The site on tRNA 2-thiouridine synthesizing protein A posed a problem of mixed chemistry: a loop and two helices presented nonpolar side chains right beside arginines and an aspartate. A binder had to cover the greasy surface while accommodating those charges.

Target: MSDTLVDARGLRCPLPVIRLATAAKGLPAGAELTVLSTDPAAKLDVPAWCRMRGHEHVGTREHHAEAGDGAWEGRDGWAVTVRLN

Starting antibody Fv: VH: DVQLQESGPSLVKPSQTLSLTCSVTGDSVTSDFWSWIRKFPGNRLEYMGYVFTERSIYYNPSLKSRISITRDTSKNQYYLDLNSVTTEDTATYYCANYLLDYWGQGTLVTVSA VL: DIVLTQSPATLSVTPGNSVSLSCRASQSVRKELHWYQQKSHESPRLLIKYASTLDSGIPSRFSGSGSGTDFTLSINSVETEDFGMYFCQQNLYLPPTFGGGTKLEIK

A model of the two together, with the target as the first chain:
């Protein structure tokens, strides 16, 4: 499975989308990426990025930090998944 | 290869609006959070703001709502409008992407009567 | 706004010698600290990203270190082409901010 995780928790807009865009460079069509964000703007900006770039917004879900997440343990946010075209 | 080029007047009178254009080649204006930065005499750099979409725009609070950044996807350009300028707005203006690894050449704008 | 304080304001150095430039942030910017060079009549050029990662095409005599609030740009064996202004920049918090710069000049 070619799933890429982009951990952008603790970063503010626009950095989560920029980190996603950077990670997407060089990946083939059909690749999926998930960006983790604690800034709620990512829920709007990532789908907008997909529309502008011709990618697919697969879905958005709440992401609750689990034990072992290091500095992000106990922090909640969002996981936004895209598929590159 | 991303290339950025500023264009616009080099002289603006006080109280007028400073209007600049950035032309983007080698990438789409839709692909980044496109930025304006200025460098004052004395080497102080100030990040002015960015545009991503018409609903995702950032302005530095220091500019007190005098600033507008817009884009035109059909021309692959984005724009800076700075209202009610004073001599303190004299600076070299740069367009750049958000991560600031691509910069235009810069354009000196002098605000003088 | 996050204040980045660069020191010294000016460094005079003979080519071949090594120098270190300091950037101190008013609060932690973690690793989101980047270094730029600007020569006369040119646009800024990215040297170091994320405190310590050399940008593509930058000579290996440049290096960066630090995290949090204290950061250093080092130039090993300064060459004549290295003279100019050096700025640090943080983009963890909006607005992104720049240091006041260090001028590297020939002694």
């Amino acid at each position: 499975m070619s799933d890429t995780l982009v951990d952008a928790r603790g970063l503010r807009c626009p950095l989560p989308v920029i980190r996603l865009a950077t990670a997407a460079k060089g990946l083939p069509a059909g690749a999926e990426l998930t960006v983790l964000s604690t800034d709620p703007a990512a829920k709007l900006d990532v789908p907008a990025w997909c529309r502008m770039r011709g990618h697919e917004h697969v879905g958005t879900r709440e992401h609750h930090a689990e034990a072992g997440d290091g500095a992000w343990e106990g922090r909640d946010g969002w996981a936004v998944t895209v598929r590159l075209n | 290869d991303v290339q950025l080029q500023e264009s616009g007047p080099s002289l603006v009178k006080p109280s007028q609006t400073l209007s600049l254009t950035c032309s983007v080649t080698g990438d789409s204006v839709t692909s980044d959070f496109w930025s304006w930065i200025r460098k004052f005499p004395g080497n102080r750099l100030e990040y002015m703001g960015y545009v991503f979409t018409e609903r995702s725009i950032y302005y530095n609070p220091s500019l007190k709502s005098r600033i507008s950044i817009t884009r035109d996807t059909s021309k692959n350009q984005y724009y800076l409008d700075l209202n009610s300028v004073t001599t303190e707005d004299t600076a070299t203006y740069y367009c750049a992407n958000y991560l600031l690894d691509y910069w235009g050449q810069g354009t000196l704008v002098t605000v003088s009567a | 706004d996050i204040v980045l304080t660069q020191s010294p304001a000016t460094l005079s150095v003979t080519p071949g010698n090594s120098v270190s430039l300091s950037c101190r942030a008013s609060q932690s910017v973690r690793k989101e600290l980047h270094w730029y060079q600007q020569k006369s009549h040119e646009s800024p050029r990215l040297l170091i990203k994320y405190a310590s990662t050399l940008d593509s095409g930058i000579p290996s005599r440049f290096s960066g270190s630090g995290s949090g609030t204290d950061f250093t740009l080092s130039i090993n064996s300064v060459e004549t082409e290295d003279f100019g202004m050096y700025f640090c920049q943080q983009n963890l918090y909006l607005p992104p901010t720049f240091g006041g710069g260090t001028k590297l000049e020939i002694k």

All structures and binding changes described here were predicted by computation, and none was observed experimentally. Numbering runs sequentially along each chain, without a standard antibody scheme. Each step mutated the reference, meaning the best design so far, and was compared with it.

## Step 1

Heavy-chain F33W was combined with light-chain E32D + N91E. Phe33 had rested on target Pro14, Val17 and Ile18, Glu32 had formed a salt bridge with target Arg19, and Asn91 had grazed target Leu15. The calculation disfavored the variant and gave no reliable pose. The larger indole may have crowded the patch, or the acids may have suited it poorly.

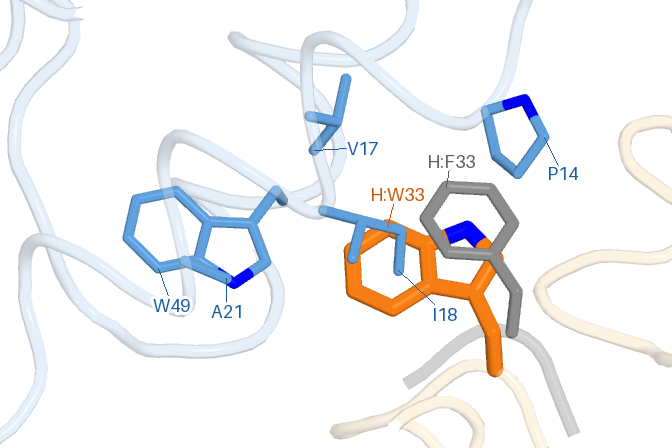
Heavy-chain F33W near target Pro14, Val17 and Ile18, with the old side chain gray, the new one orange and target residues blue. Each close-up shows one of several predicted models, with close polar atoms joined by dashes; the text goes by what most predictions agree on, which may be fewer bonds.

## Step 2

Heavy-chain F52Y + Y98F added one hydroxyl and removed another. Phe52 had lain against target Ala48 and Trp49, and Tyr98 against target Pro14, Leu15 and Ile18. The pair was predicted to weaken binding. No dependable pose emerged, though a hydroxyl at 52 might have been costly to bury.

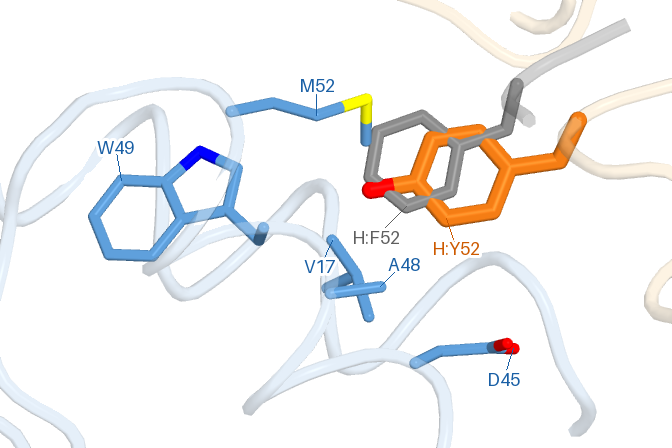
Heavy-chain F52Y beside target Asp45, Ala48, Trp49 and Met52.

## Step 3

Heavy-chain S31R + S56N + Y98R altered Ser31, which touched target Arg53; Ser56, which hydrogen-bonded to target Asp45; and Tyr98 on the nonpolar patch. The mutations were expected to hurt badly, and the binding geometry was uncertain. Plausibly, one new arginine faced a like charge while the other met hydrocarbon.

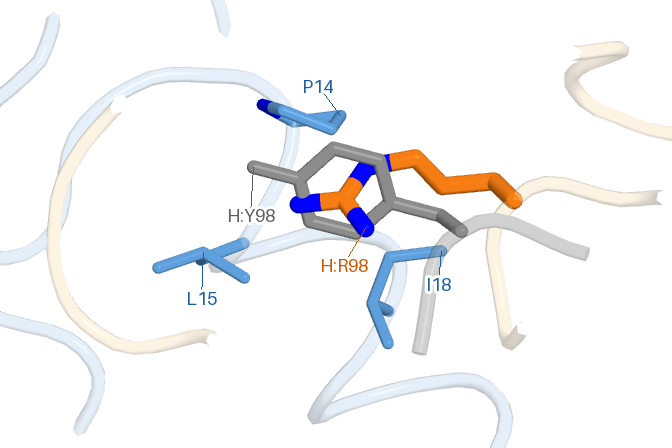
Heavy-chain Y98R with target Pro14, Leu15 and Ile18.

## Step 4

Heavy-chain Y98I, removing the ring from target Pro14, Leu15 and Ile18, accompanied light-chain L94I, where leucine had skimmed target Cys13 and Pro14. The variant was disfavored by the calculation and could not be placed with confidence. A short, branched side chain may have covered the patch less well than a ring.

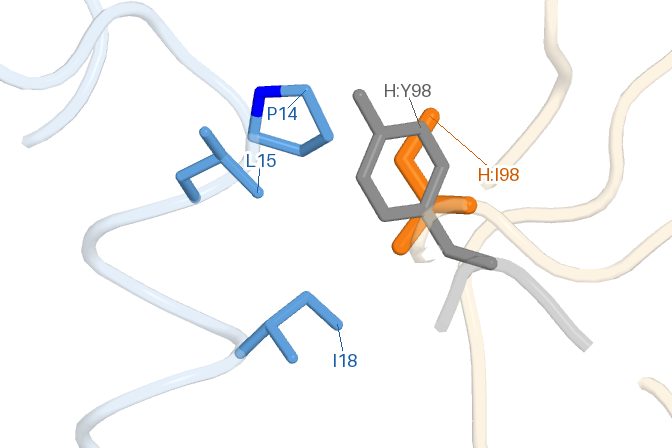
Heavy-chain Y98I against target Pro14, Leu15 and Ile18.

## Step 5

Heavy-chain Y98F, at the same patch, was paired with light-chain R30K, where arginine had leaned on target Trp72. The modelled interface improved, and both mutations entered the reference. Phe98 kept tyrosine's partners, while Lys30 only brushed target Gly10. The patch probably had little use for a hydroxyl, although neither mutation was isolated. The result also cast suspicion on F52Y in step 2.

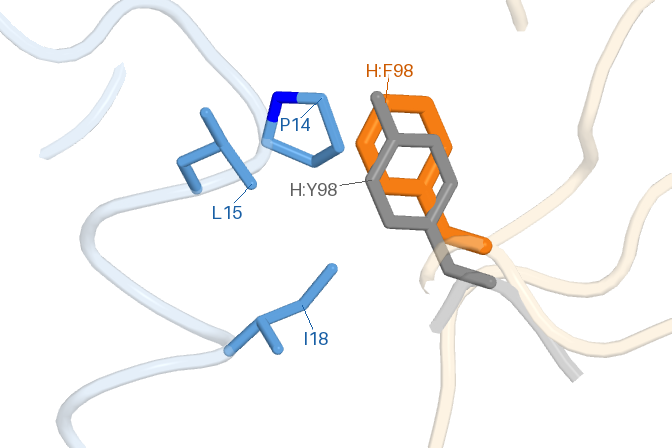
Heavy-chain Y98F over target Pro14, Leu15 and Ile18.

## Step 6

Heavy-chain S31Y + S56R + F98I replaced the serines touching target Arg53 and Asp45, and the ring on target Pro14, Leu15 and Ile18. The combination was predicted to be very harmful, and the reference stood. Without a trustworthy pose, the causes remained conjectural: the ring at 98 was gone again, and arginine may have been too long for serine's place at 56.

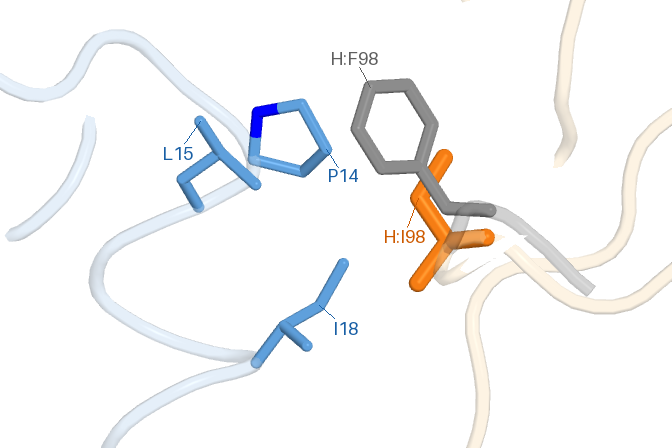
Heavy-chain F98I laid onto the earlier design's pose, with target Pro14, Leu15 and Ile18.

## Step 7

Heavy-chain S31F + F33Y was joined by light-chain L92D + L94K. Ser31 had contacted target Arg53, and Phe33 target Pro14, Val17 and Ile18. Leu92 had sat on target Leu11, with Leu94 just reaching target Cys13. The set was predicted to strengthen binding and became the reference.

Phe31 lay against Arg53 and made a backbone hydrogen bond to it. Tyr33 preserved the ring contacts and hydrogen-bonded to target Asp45. Asp92 formed a salt bridge and a backbone hydrogen bond with target Arg12, and Lys94 hydrogen-bonded to the Cys13 backbone. These polar pairings apparently outweighed the costs: light-chain Lys30 now sat near the like-charged Arg12, light-chain Tyr50 left target Arg19, and heavy-chain Phe52 left target Ala48.

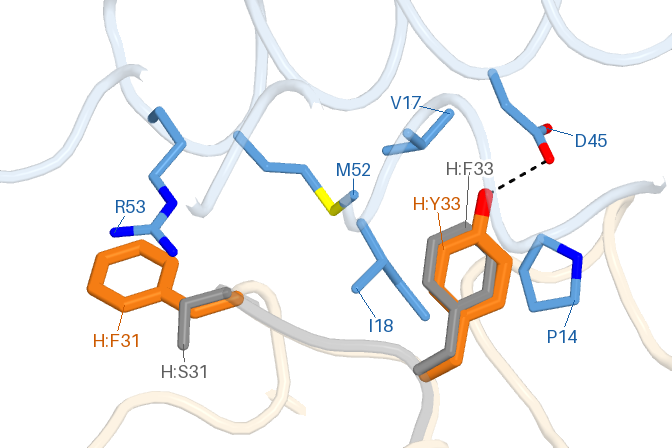
Heavy-chain S31F + F33Y with target Pro14, Val17, Ile18, Asp45, Met52 and Arg53.

## Step 8

Light-chain D92M + K94L put nonpolar side chains in place of those bonded to target Arg12 and Cys13. The modelled interface deteriorated. Both replacements touched the target loop only lightly, and light-chain Tyr93 lost its contact with Arg12. Although the repulsion at light-chain Lys30 also vanished, the loop seemed to prefer polar partners at one or both positions.

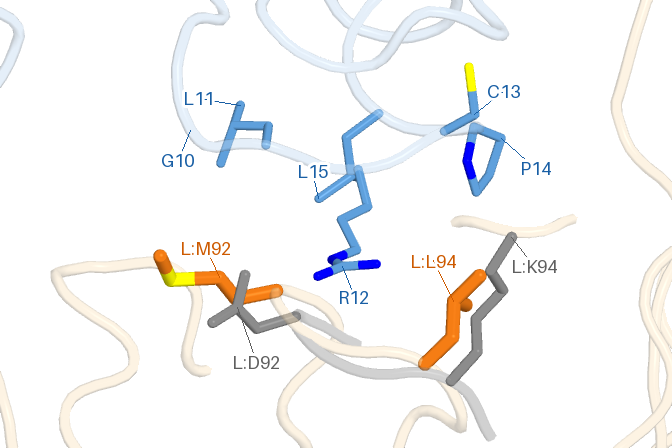
Light-chain D92M + K94L along target Gly10 to Leu15.

## Step 9

Heavy-chain F31D removed the ring beside target Arg53, and light-chain E32T removed a glutamate that touched target Leu11 and paired with Arg19. The calculation strongly disfavored the pair. Asp31 nevertheless gained a salt bridge to Arg53 and a hydrogen bond to target Trp49, while Thr32 scarcely reached target Leu15. The new bonds probably could not repay the desolvation of aspartate and the contacts lost at both positions.

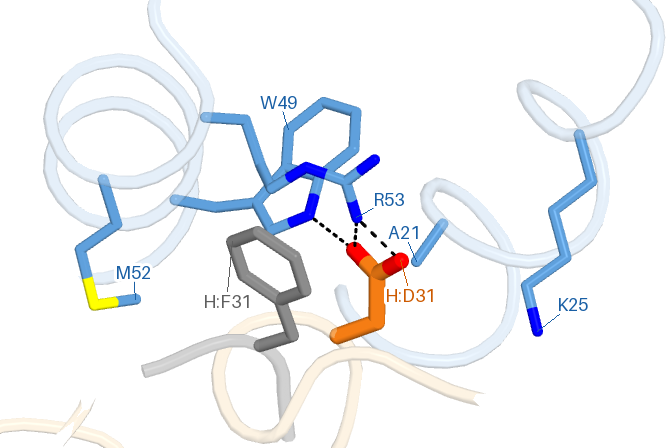
Heavy-chain F31D near target Trp49, Met52 and Arg53.

## Step 10

Heavy-chain F31Q + Y33R was combined with light-chain E32Y. Phe31 had engaged target Arg53; Tyr33, target Pro14, Val17, Ile18 and Asp45; and Glu32, target Leu11 and Arg19. Binding was predicted to weaken sharply, with no credible pose. Arginine at 33 may have been a poor cover for nonpolar surface, even with Asp45 nearby.

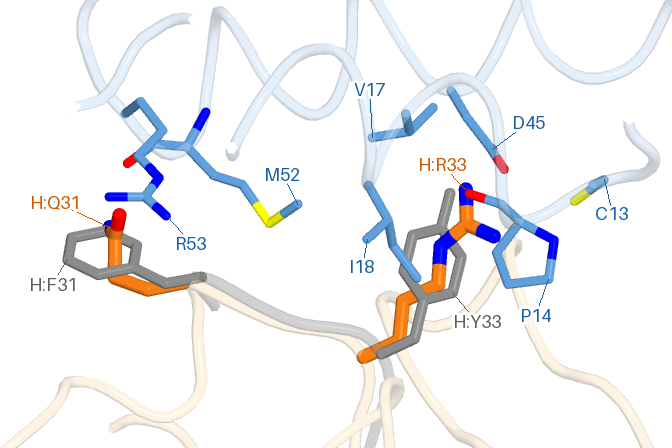
Heavy-chain F31Q + Y33R laid onto the earlier design's pose, with target Pro14, Val17, Ile18, Asp45 and Arg53.

## Step 11

Light-chain L33F + Y93W enlarged Leu33, which had no lasting target contact, and Tyr93, which rested on target Arg12. The pair was predicted to be helpful and was carried forward. Trp93 stayed on Arg12, and Phe33 remained off the target. The broader indole may have offered arginine a better cation–π surface, though an indirect effect of Phe33 was also possible.

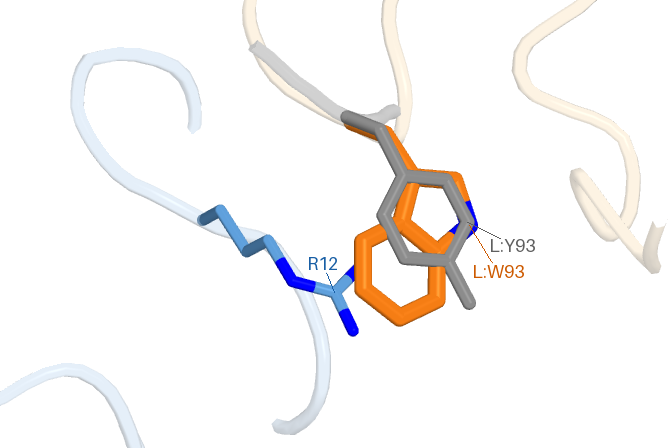
Light-chain Y93W beside target Arg12.

## Step 12

Heavy-chain Y50F + R55E accompanied light-chain K30R. Tyr50 had touched target Pro14, Arg55 had made no persistent contact, and Lys30 had lain near target Arg12. The calculation favored the variant, making it the reference. Phe50 kept Pro14, and Glu55 stayed clear of the target. The restored Arg30 hydrogen-bonded to the backbone of target Gly10, which may have helped despite the continuing repulsion from Arg12.

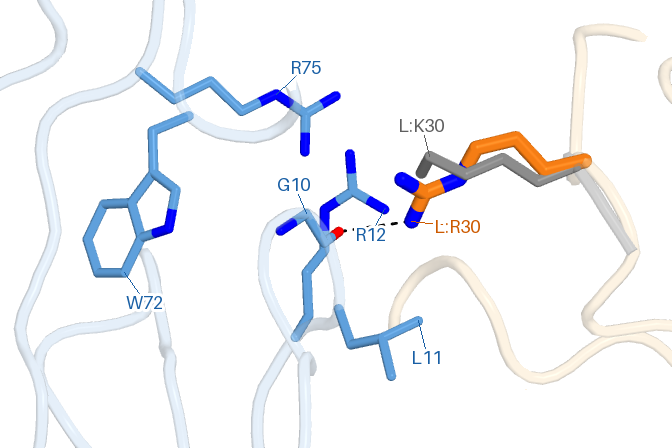
Light-chain K30R near target Gly10, Leu11 and Arg12.

## Step 13

Heavy-chain F52L + L99P was tested with light-chain K94E. Phe52 had by then settled on target Asp45, Trp49 and Met52, Leu99 touched target Ile18, and Lys94 bonded to the target Cys13 backbone. The set was expected to hurt greatly, and its pose was unresolved. Each mutation was suspect: leucine offered less surface, proline constrained the loop, and glutamate could not donate lysine's hydrogen bond.

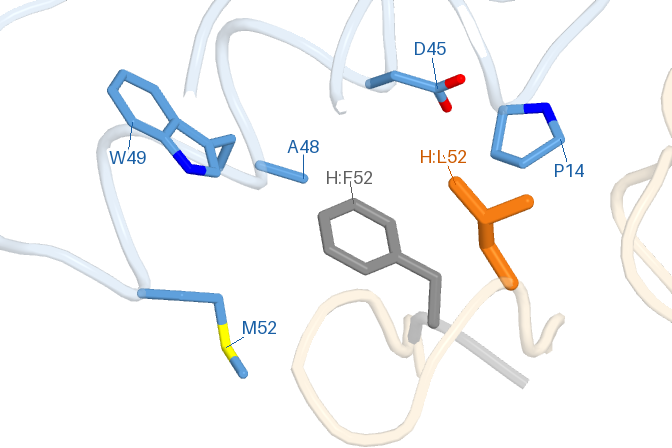
Heavy-chain F52L with target Asp45, Ala48, Trp49 and Met52.

## Step 14

Heavy-chain F31D + Y33F was joined by light-chain E32D + W93Y. Phe31 had engaged target Arg53, and Tyr33 the nonpolar patch and target Asp45. Glu32 had contacted target Leu11, Leu15 and Arg19, and Trp93 target Arg12. The modelled interface deteriorated severely.

Asp31 again bonded to Arg53 and target Trp49, but Phe33 lacked the hydrogen bond to Asp45, Asp32 made no stable contact, and Tyr93 only grazed Arg12. Light-chain Asn91 gained a backbone hydrogen bond to Arg12, yet light-chain Arg30 and Lys94 lost their bonds to the target backbone, and heavy-chain Phe50 left target Pro14. The grip on the target loop appeared to have loosened broadly.

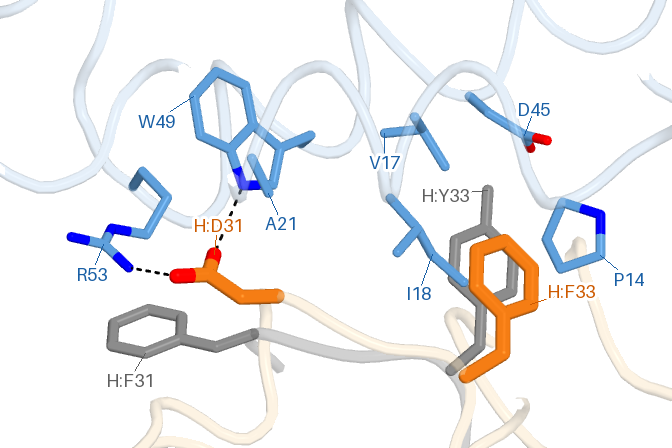
Heavy-chain F31D + Y33F with target Pro14, Val17, Ile18, Asp45, Trp49 and Arg53.

## Step 15

Heavy-chain F31Y + F98A changed the rings on target Arg53 and on target Pro14, Leu15 and Ile18. The pair was predicted to be harmful. Tyr31 retained the Arg53 contacts and added target Met52, and heavy-chain Phe50 reached target Cys13, but Ala98 touched only Ile18. Uncovering Pro14 and Leu15 was the likelier cause.

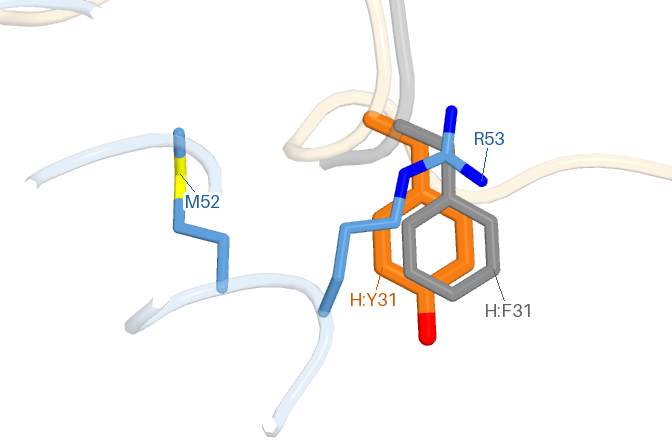
Heavy-chain F31Y beside target Met52 and Arg53.

## Step 16

Heavy-chain T30W was combined with light-chain E32L + D55E. Thr30 had rested on target Met52, Glu32 had touched target Leu11 and Leu15 while pairing with Arg19, and Asp55 had no regular contact. The mutations were expected to help and were retained.

Leu32 kept both leucine contacts without the salt bridge, Trp30 barely met Met52, and Glu55 remained off the target. Heavy-chain Tyr33 gained packing against target Asp45, while heavy-chain Phe31 lost its backbone hydrogen bond. Leucine may have matched the two target leucines better than a charged group did, but its contribution was not isolated.

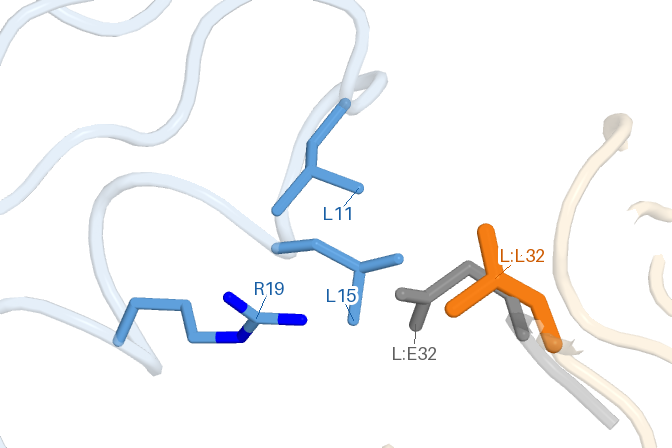
Light-chain E32L with target Leu11, Leu15 and Arg19.

## The resulting design and the site's preferences

The step 16 design was the best overall. It had a confidently modelled interface and was predicted to bind far better than the starting antibody.

Final design: VH: DVQLQESGPSLVKPSQTLSLTCSVTGDSVWFDYWSWIRKFPGNRLEYMGFVFTEESIYYNPSLKSRISITRDTSKNQYYLDLNSVTTEDTATYYCANFLLDYWGQGTLVTVSA VL: DIVLTQSPATLSVTPGNSVSLSCRASQSVRKLFHWYQQKSHESPRLLIKYASTLESGIPSRFSGSGSGTDFTLSINSVETEDFGMYFCQQNDWKPPTFGGGTKLEIK

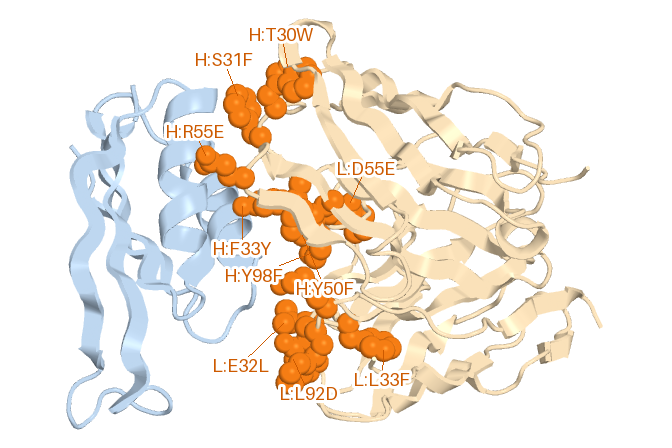
The whole final complex, with the target pale blue, the binder pale orange and side chains that differ from the start as orange spheres.

The predictions favored an aromatic heavy-chain core, with the caveat that every step combined mutations. Phe98 covered target Pro14, Leu15 and Ile18, supported by Phe50 and Leu99. Tyr33 spanned the nonpolar patch and, like the small Ser56, hydrogen-bonded to target Asp45. Phe31 and Phe52 lay on the helix bearing target Trp49, Met52 and Arg53.

On the light chain, the predictions favored an acid at 92 and a broad aromatic at 93 for target Arg12. They also favored hydrogen-bond donors at 30 and 94 for the target loop's backbone, and leucine at 32 for target Leu11 and Leu15.

Disfavored variants had lost the ring at heavy-chain 98, placed charged or amide side chains at heavy-chain 31 or 33, altered heavy-chain Phe52 or Ser56, or made light-chain 92 and 94 both nonpolar. Salt bridges alone were a poor guide: those to target Arg53 appeared in disfavored designs, and the one to target Arg19 was dispensable in the model.